The binder covers a mostly helical surface of a bacterial J domain-containing protein, where hydrophobic side chains lie among charged ones beside a loop. The binder is a nanobody (VHH), and numbering is sequential along each chain, not by an antibody scheme.

Target, possibly a single domain: MMKWKNLKTNYSSQLEKIKQQSPHERLGIDQGASTEDVKKAYRQKVLLYHPDKTDAFMSEYSEEVIKLLNEAVSQIRGK

Starting nanobody: DVQLQASGGGSVQAGGSLRLSCVASQNTYDFALMGWYRQVPGSQRERVALIIEDWPDYAGSVEGRFTISRDNAKNSIYLQMNNLKPEDSAVYYCRAFGKGAYWGQGTQVTVSS

A model of the two together, with the target as the first chain:
């Protein structure tokens, strides 16, 4: 069983790593990806980070990740 | 700033239907992820339904009974709730995720047995 403190520290570190990624890297797609590939990747990532069975910690982390994914989509679409 | 106005709540008998609406103060094309959550007093908010771009996703307890839809021309999402049960009684909130994350005001749903 993972210790609560180690899990929380690990998620903060992973959020910083995601923030440093380019928009395409955040979505796991190539820079030449089509509009449909962007939508597909976004949906896949959202479903990964927004499950029904999340503890309070994972819910908070997942919402922060989703905000970063939305920022990535916005930047790719020229917003 | 973004404002989300939820409406359509009310009182119905078990087996009945309600349709919730959520109108955004700005273009919902900017909100790739929107959804509905619900809360009973003393509990945390629970996810009911999401719409991810155009793809719906439902909590297991409502699947087959509830339908989420999006109409970006009206800056709105909807939740059609059929075959309502007393356990569906809650305050329902819409949520939108774009550049930020936003909550709407709640709308009360009360289902009598």
């Amino acid at each position: 069983m993972m210790k609560w403190k180690n899990l929380k520290t690990n998620y903060s570190s992973q959020l910083e790593k995601i923030k440093q990624q380019s928009p395409h890297e955040r979505l796991g797609i190539d820079q030449g990806a089509s509009t449909e590939d962007v939508k597909k990747a976004y949906r896949q990532k959202v479903l990964l980070y927004h499950p029904d069975k999340t503890d309070a910690f994972m819910s908070e982390y997942s919402e922060e990740v989703i905000k970063l994914l939305n920022e990535a989509v916005s930047q790719i679409r020229g917003k | 700033d973004v404002q989300l106005q939820a409406s359509g709540g009310g009182s119905v008998q078990a087996g009945g239907s309600l349709r919730l609406s959520c109108v955004a103060s700005q273009n919902t094309y900017d909100f790739a992820l929107m959804g509905w959550y619900r809360q009973v007093p003393g509990s945390q908010r629970e996810r009911v339904a999401l719409i991810i771009e155009d793809w719906p996703d439902y909590a297991g307890s409502v699947e087959g009974r509830f339908t989420i839809s999006r109409d970006n021309a009206k800056n709105s999402i909807y939740l059609q709730m059929n075959n309502l049960k007393p356990e569906d009684s809650a305050v329902y909130y819409c949520r939108a995720f774009g550049k930020g994350a936003y909550w709407g005001q709640g709308t009360q749903v009360t289902v009598s047995s």

The target's helices present Y42, V46, L47, I66 and V73, along with the polar or charged K39, R43, E63, K67, N70 and R77, while its loop adds H50 and D52. Each candidate mutates the reference, meaning the best nanobody so far. All structures, and all verdicts on whether binding rises, falls or holds, are computed rather than measured.

Problem: The nanobody's G98, in CDR3, makes a backbone hydrogen bond to target N70. What does G to S at position 98 do?

Solution: Predicted binding is about the same, so the reference stays. Serine keeps the bond, which needs no particular side chain, and nanobody R47 gains contact with target H50.

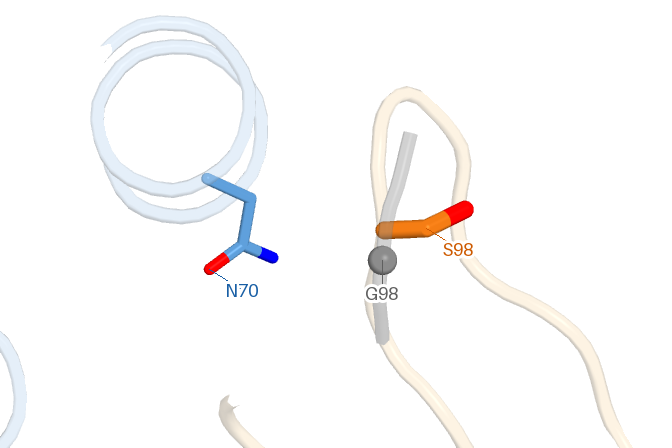
G to S at position 98 beside target N70, with the old residue gray, the new one orange and the target blue. Only one of the repeated predictions is pictured each time, with dashes for its possible hydrogen bonds; some don't hold up in repeat predictions, and the text doesn't count them.

Problem: In CDR1, L33 rests against target V46 and I66. How does L to Y at position 33 fare?

Solution: It is predicted to diminish binding. The candidate cannot be placed reliably on the target, perhaps because tyrosine is too bulky for this hydrophobic spot.

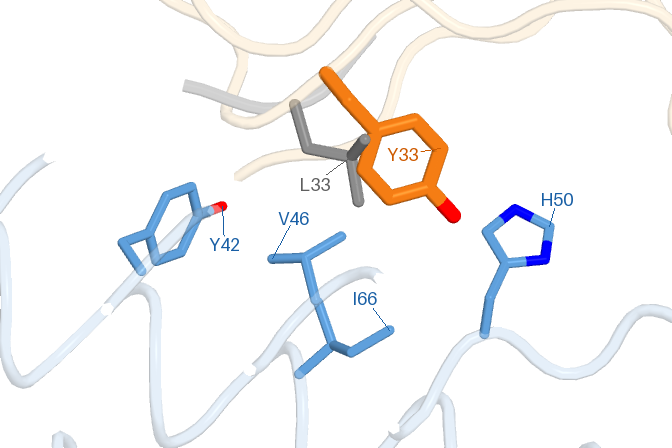
L to Y at position 33, with target Y42, V46, H50 and I66.

Problem: In CDR2, D57 touches target L47, while A59 has no steady partner. What follows from D to Q at position 57 with A to N at position 59?

Solution: The pair is predicted to diminish binding. No dependable structure emerges to show which mutation is responsible.

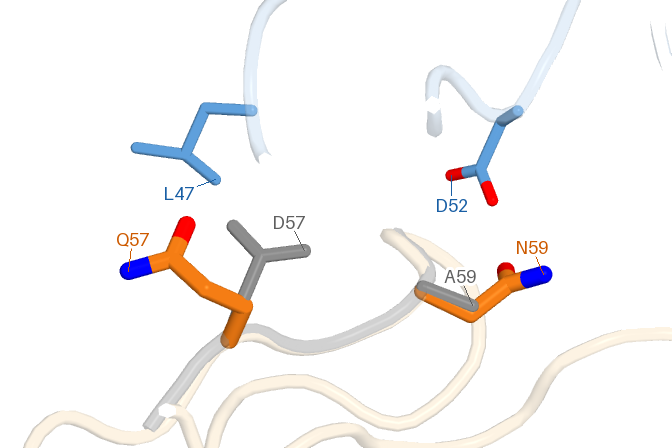
D to Q at position 57 and A to N at position 59, overlaid on the earlier pose near target L47 and D52.

Problem: F31 in CDR1 makes no lasting target contact, and W55 in CDR2 lies against target R43. What about F to L at position 31 with W to S at position 55?

Solution: This candidate is predicted to boost binding and becomes the reference. S55 still touches target R43, and both it and neighboring P56 gain backbone hydrogen bonds to that arginine. Framework Q44 and E46 reach target T54 and K53 respectively, while nanobody E53 leaves target K39. A smaller side chain may let the CDR2 backbone approach the arginine, though neither mutation is tested alone.

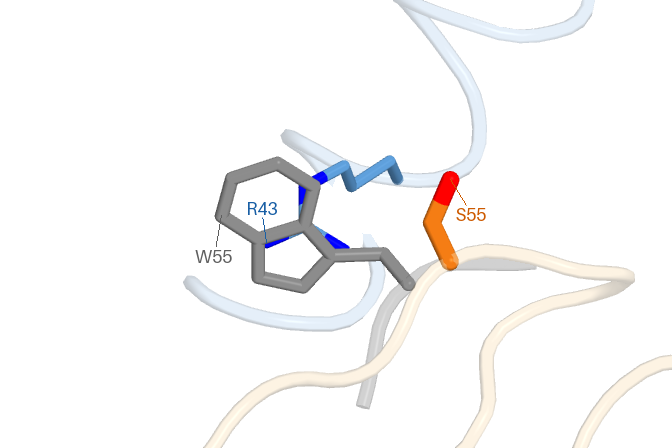
W to S at position 55, with target R43.

Problem: E53 in CDR2 touches target Y42 and forms a salt bridge with target R77. What is the effect of E to Q at position 53?

Solution: The mutation is predicted to diminish binding, and the pose is uncertain. Glutamine probably gives up the charge attraction without offering anything in exchange.

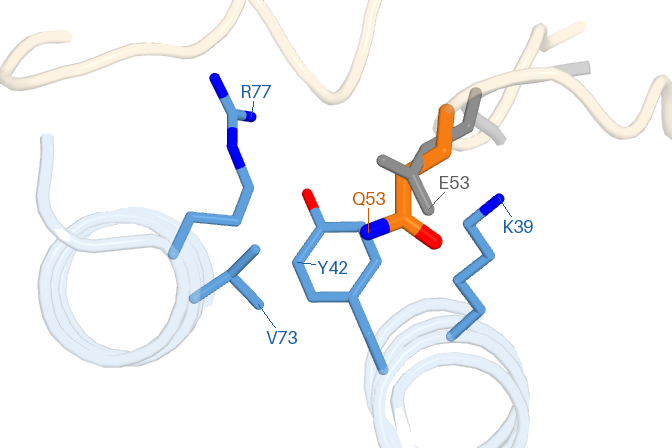
E to Q at position 53, with target K39, Y42, V73 and R77.

Problem: Nanobody L33 meets target V46 and I66, and the G98 backbone bonds to target N70. What if L to Y at position 33 accompanies G to Y at position 98?

Solution: Together they are predicted to diminish binding, with no trustworthy placement. Tyrosine at 33 is already unfavorable alone, so the role of position 98 is unclear.

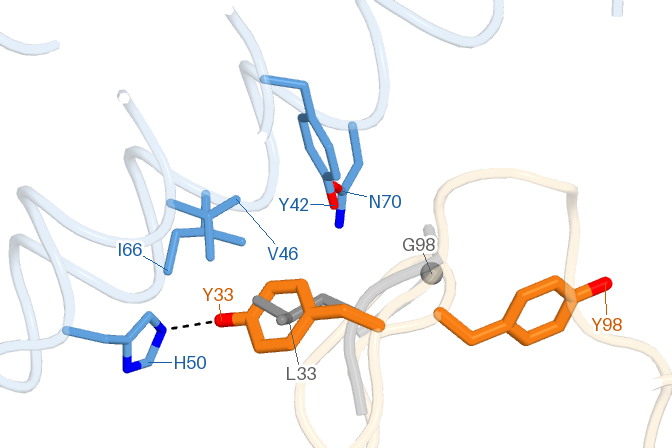
L to Y at position 33 and G to Y at position 98, with target V46, I66 and N70.

Problem: Nanobody E53 contacts target Y42 and R77, while D57 touches target L47 and now pairs with target R43. What comes of E to I at position 53 with D to S at position 57?

Solution: This is predicted to diminish binding sharply. The geometry is unresolved, but removing both acidic partners of the target's arginines is a plausible cause.

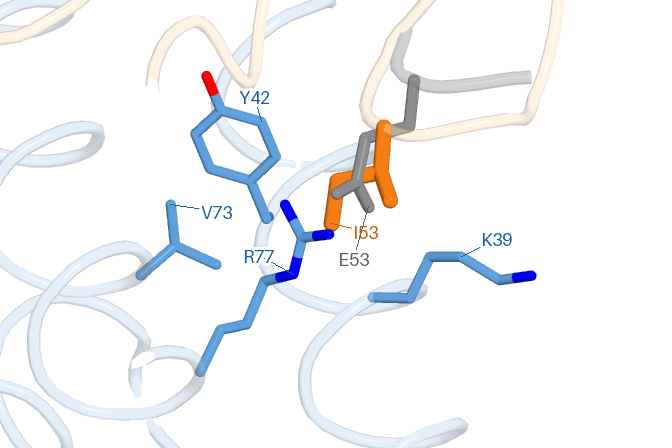
E to I at position 53, with target K39, Y42, V73 and R77.

Problem: I52 in CDR2 nestles among target Y42, R43, V46 and L47. How does I to Q at position 52 compare?

Solution: Predicted binding is greatly diminished, and no convincing complex forms. A polar amide probably cannot replace isoleucine's close fit on this largely nonpolar patch.

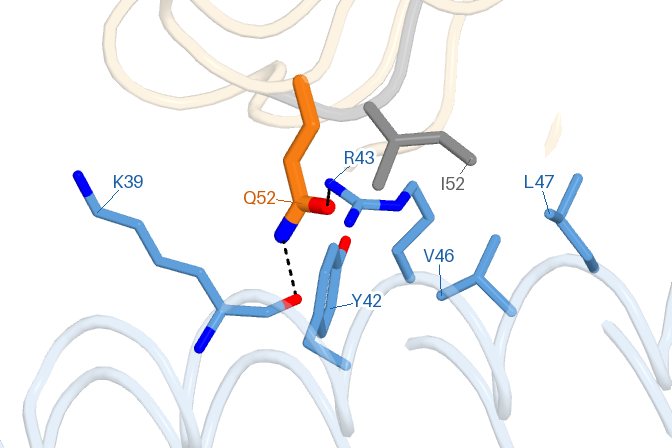
I to Q at position 52, with target Y42, R43, V46 and L47.

Problem: Nanobody L33 still sits on target V46 and I66. What does L to Y at position 33 do alone in the current reference?

Solution: Again it is predicted to diminish binding and leaves the pose in doubt. The mutations at 31 and 55 apparently do not help it fit.

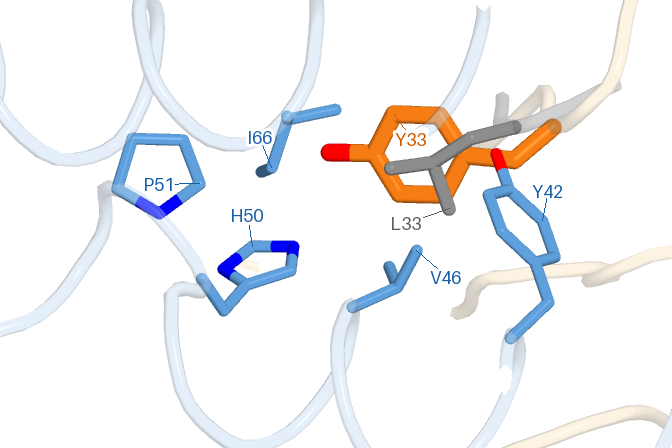
L to Y at position 33, with target Y42, V46, H50, P51 and I66.

Problem: Nanobody E53 leans on target Y42 and pairs with target R77. What happens with E to L at position 53?

Solution: Leucine is predicted to boost binding, giving a new reference. It lies against target K39, Y42 and R77. Nanobody Y29 now touches and hydrogen-bonds to target R77, and S55 adds a hydrogen bond to target R43, while the framework contacts with target T54 and K53 disappear. Nonpolar packing and the new bonds may outweigh the lost salt bridge.

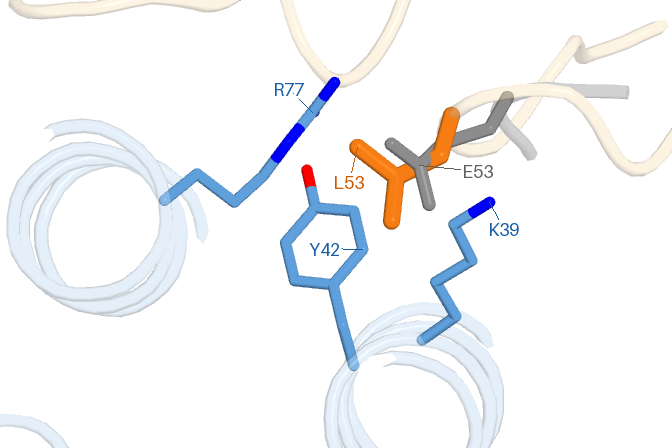
E to L at position 53, with target K39, Y42 and R77.

Problem: Nanobody L33 covers target V46 and I66, and L50 in CDR2 meets target H50. What about L to H at position 33 with L to H at position 50?

Solution: The pair is predicted to diminish binding severely. No reliable pose is found, and polar rings may be poor substitutes for these hydrophobic leucines.

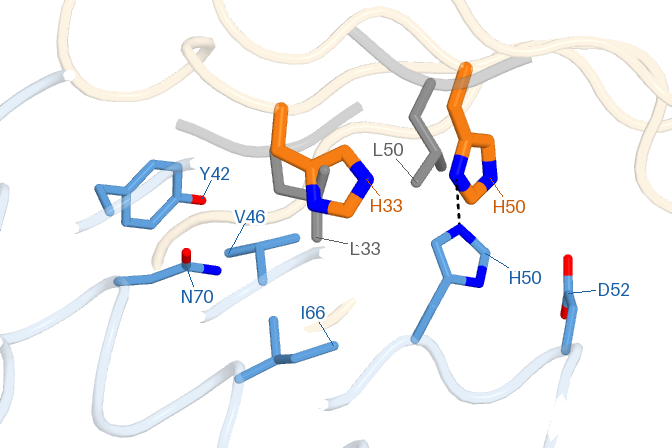
L to H at positions 33 and 50, with target V46, H50 and I66.

Problem: F97 in CDR3 lies against target E63 and I66, with a backbone hydrogen bond to target N70. What does F to R at position 97 bring?

Solution: Predicted binding holds roughly level, and the reference is kept. Arginine hydrogen-bonds to target H50 and forms a salt bridge with target E63, seemingly an even trade for phenylalanine's contacts.

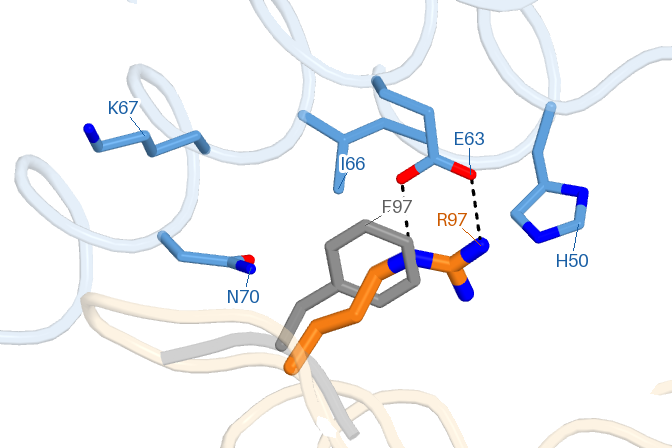
F to R at position 97, with target H50, E63, I66 and N70.

Problem: Y29 in CDR1 touches and hydrogen-bonds to target R77, and nanobody I52 contacts target Y42, R43, V46 and L47. How does Y to F at position 29 fare with I to L at position 52?

Solution: This candidate is predicted to diminish binding greatly, and its placement is unsettled. The missing hydroxyl, leucine's different branching or both could be responsible.

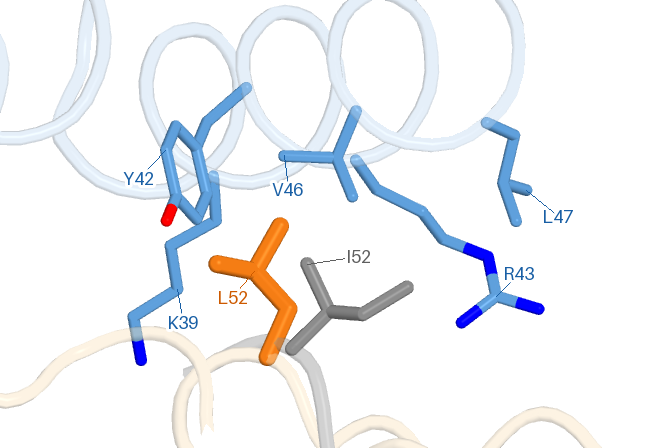
I to L at position 52, overlaid on the earlier pose near target Y42, R43, V46 and L47.

Problem: G100 and A101 in CDR3 only graze target K67. What follows from G to N at position 100 with A to V at position 101?

Solution: Little changes in predicted binding, so the reference stands. N100 remains marginal, while V101 settles against target E63 and K67. Nanobody F97 loses touch with target E63, which may cancel the gain.

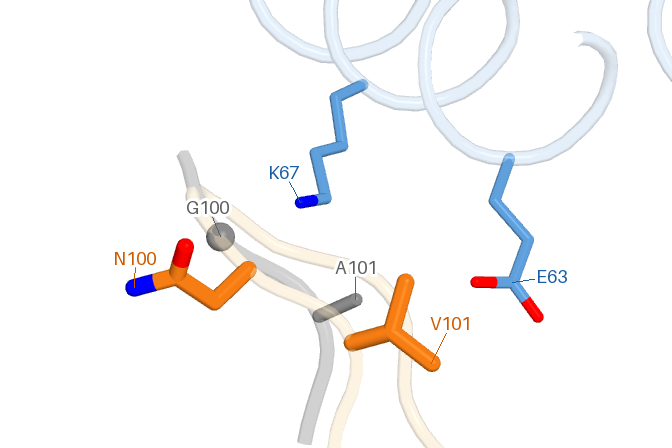
G to N at position 100 and A to V at position 101, with target E63 and K67.

Problem: Nanobody L53 touches target K39, Y42 and R77, and F97 engages target E63, I66 and N70. What comes of L to D at position 53 with F to Y at position 97?

Solution: The combination is predicted to diminish binding. D53 forms a salt bridge with target R77, and Y97 contacts target H50, E63 and I66 without the bond to N70. Nanobody Y29 releases target R77, and S55 loses a hydrogen bond to target R43. These losses may exceed the gains.

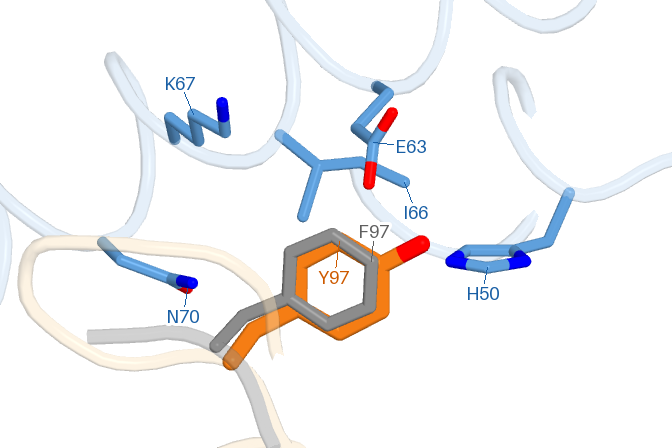
F to Y at position 97, with target H50, E63, I66 and N70.

Problem: A32 in CDR1 touches target Y42, and nanobody L53 meets target K39, Y42 and R77. What about A to L at position 32 with L to D at position 53?

Solution: These mutations are predicted to boost binding, and both enter the reference. L32 reaches target Y42, N70 and V73, while D53 touches target Y42 and forms a salt bridge with R77, which nanobody Y29 no longer contacts. Leucine may fill space that alanine leaves empty, although neither mutation is isolated.

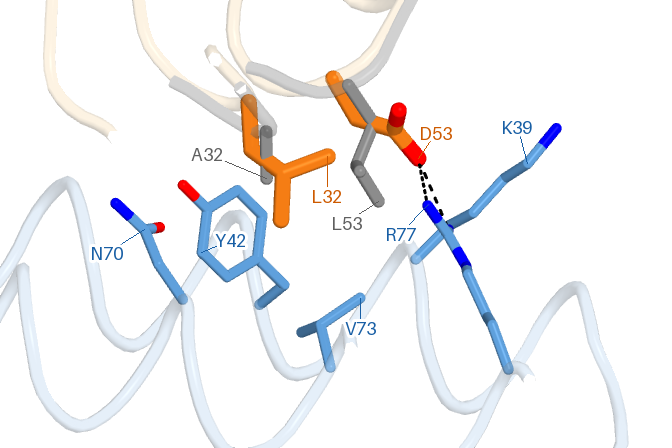
A to L at position 32 and L to D at position 53, with target Y42, N70, V73 and R77.

Problem: Nanobody I52 sits among target Y42, R43, V46 and L47, and D57 engages target R43 and L47. What results from I to H at position 52 with D to F at position 57?

Solution: Binding is predicted to diminish steeply, and the contacts cannot be assigned. The candidate probably sacrifices both a snug hydrophobic fit and a salt bridge.

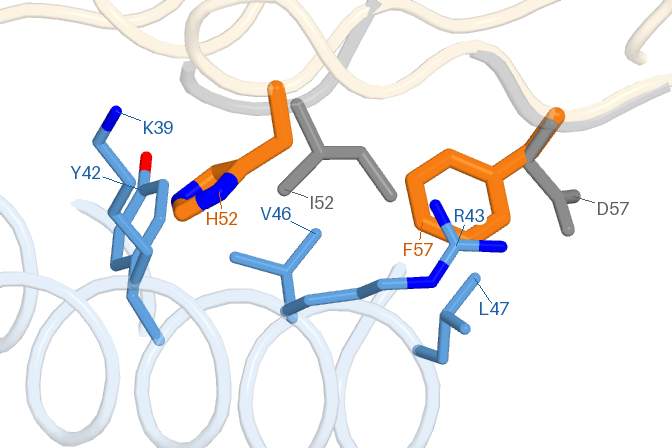
I to H at position 52 and D to F at position 57, overlaid on the earlier pose near target Y42, R43, V46 and L47.

Problem: Nanobody I52 occupies that same patch, and the G98 backbone bonds to target N70. How does I to F at position 52 fare with G to L at position 98?

Solution: The pair is predicted to diminish binding greatly, with no credible pose. Either larger side chain could crowd the interface.

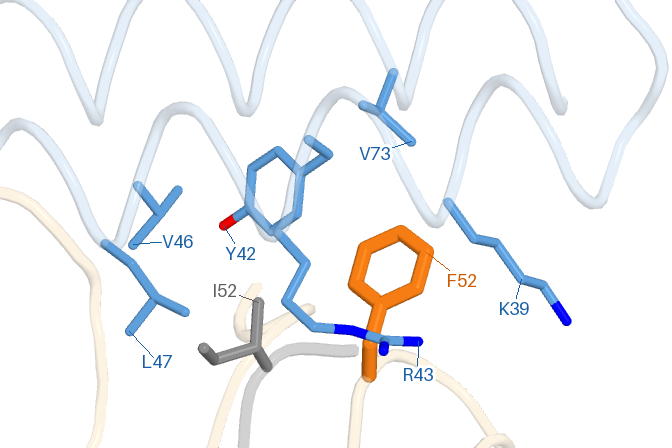
I to F at position 52, with target Y42, R43, V46 and L47.

The best design overall carries F to L at position 31, A to L at position 32, E to D at position 53 and W to S at position 55. It is predicted to bind far better than the start, with moderate confidence in the modelled interface.

Final nanobody: DVQLQASGGGSVQAGGSLRLSCVASQNTYDLLLMGWYRQVPGSQRERVALIIDDSPDYAGSVEGRFTISRDNAKNSIYLQMNNLKPEDSAVYYCRAFGKGAYWGQGTQVTVSS

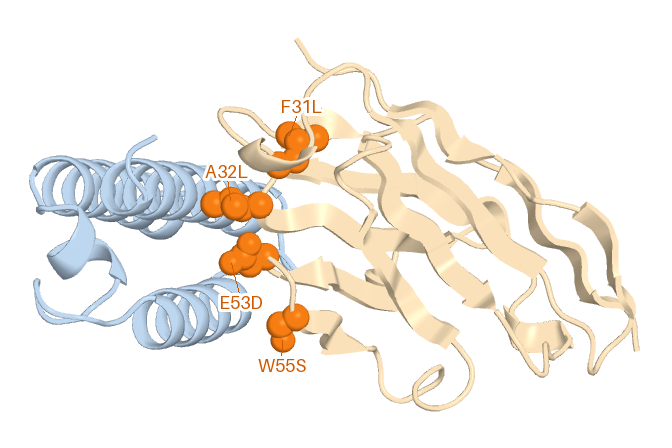
The final complex, with the target pale blue, the binder pale orange and side chains that differ from the start as orange spheres.

The predictions favor an aliphatic core on the binder: I52 against target Y42, R43, V46 and L47, L33 against target V46 and I66, and L32 against target Y42, N70 and V73. Around it, the binder's acidic D53, D54 and D57 pair with target R77, K39 and R43 respectively, and its small S55 and the P56 backbone hydrogen-bond to target R43. Position 53 can also work through leucine packing.

Binder Y37, L50 and F97 meet target H50, binder R95 pairs with target E63, and the backbone at 97 and 98 bonds to target N70. CDR3 tolerates some variation without clear predicted gain. The predictions argue against tyrosine at 33 and glutamine at 52 or 53. They also favor keeping binder I52, L50 and D57, though much of that evidence comes from paired mutations.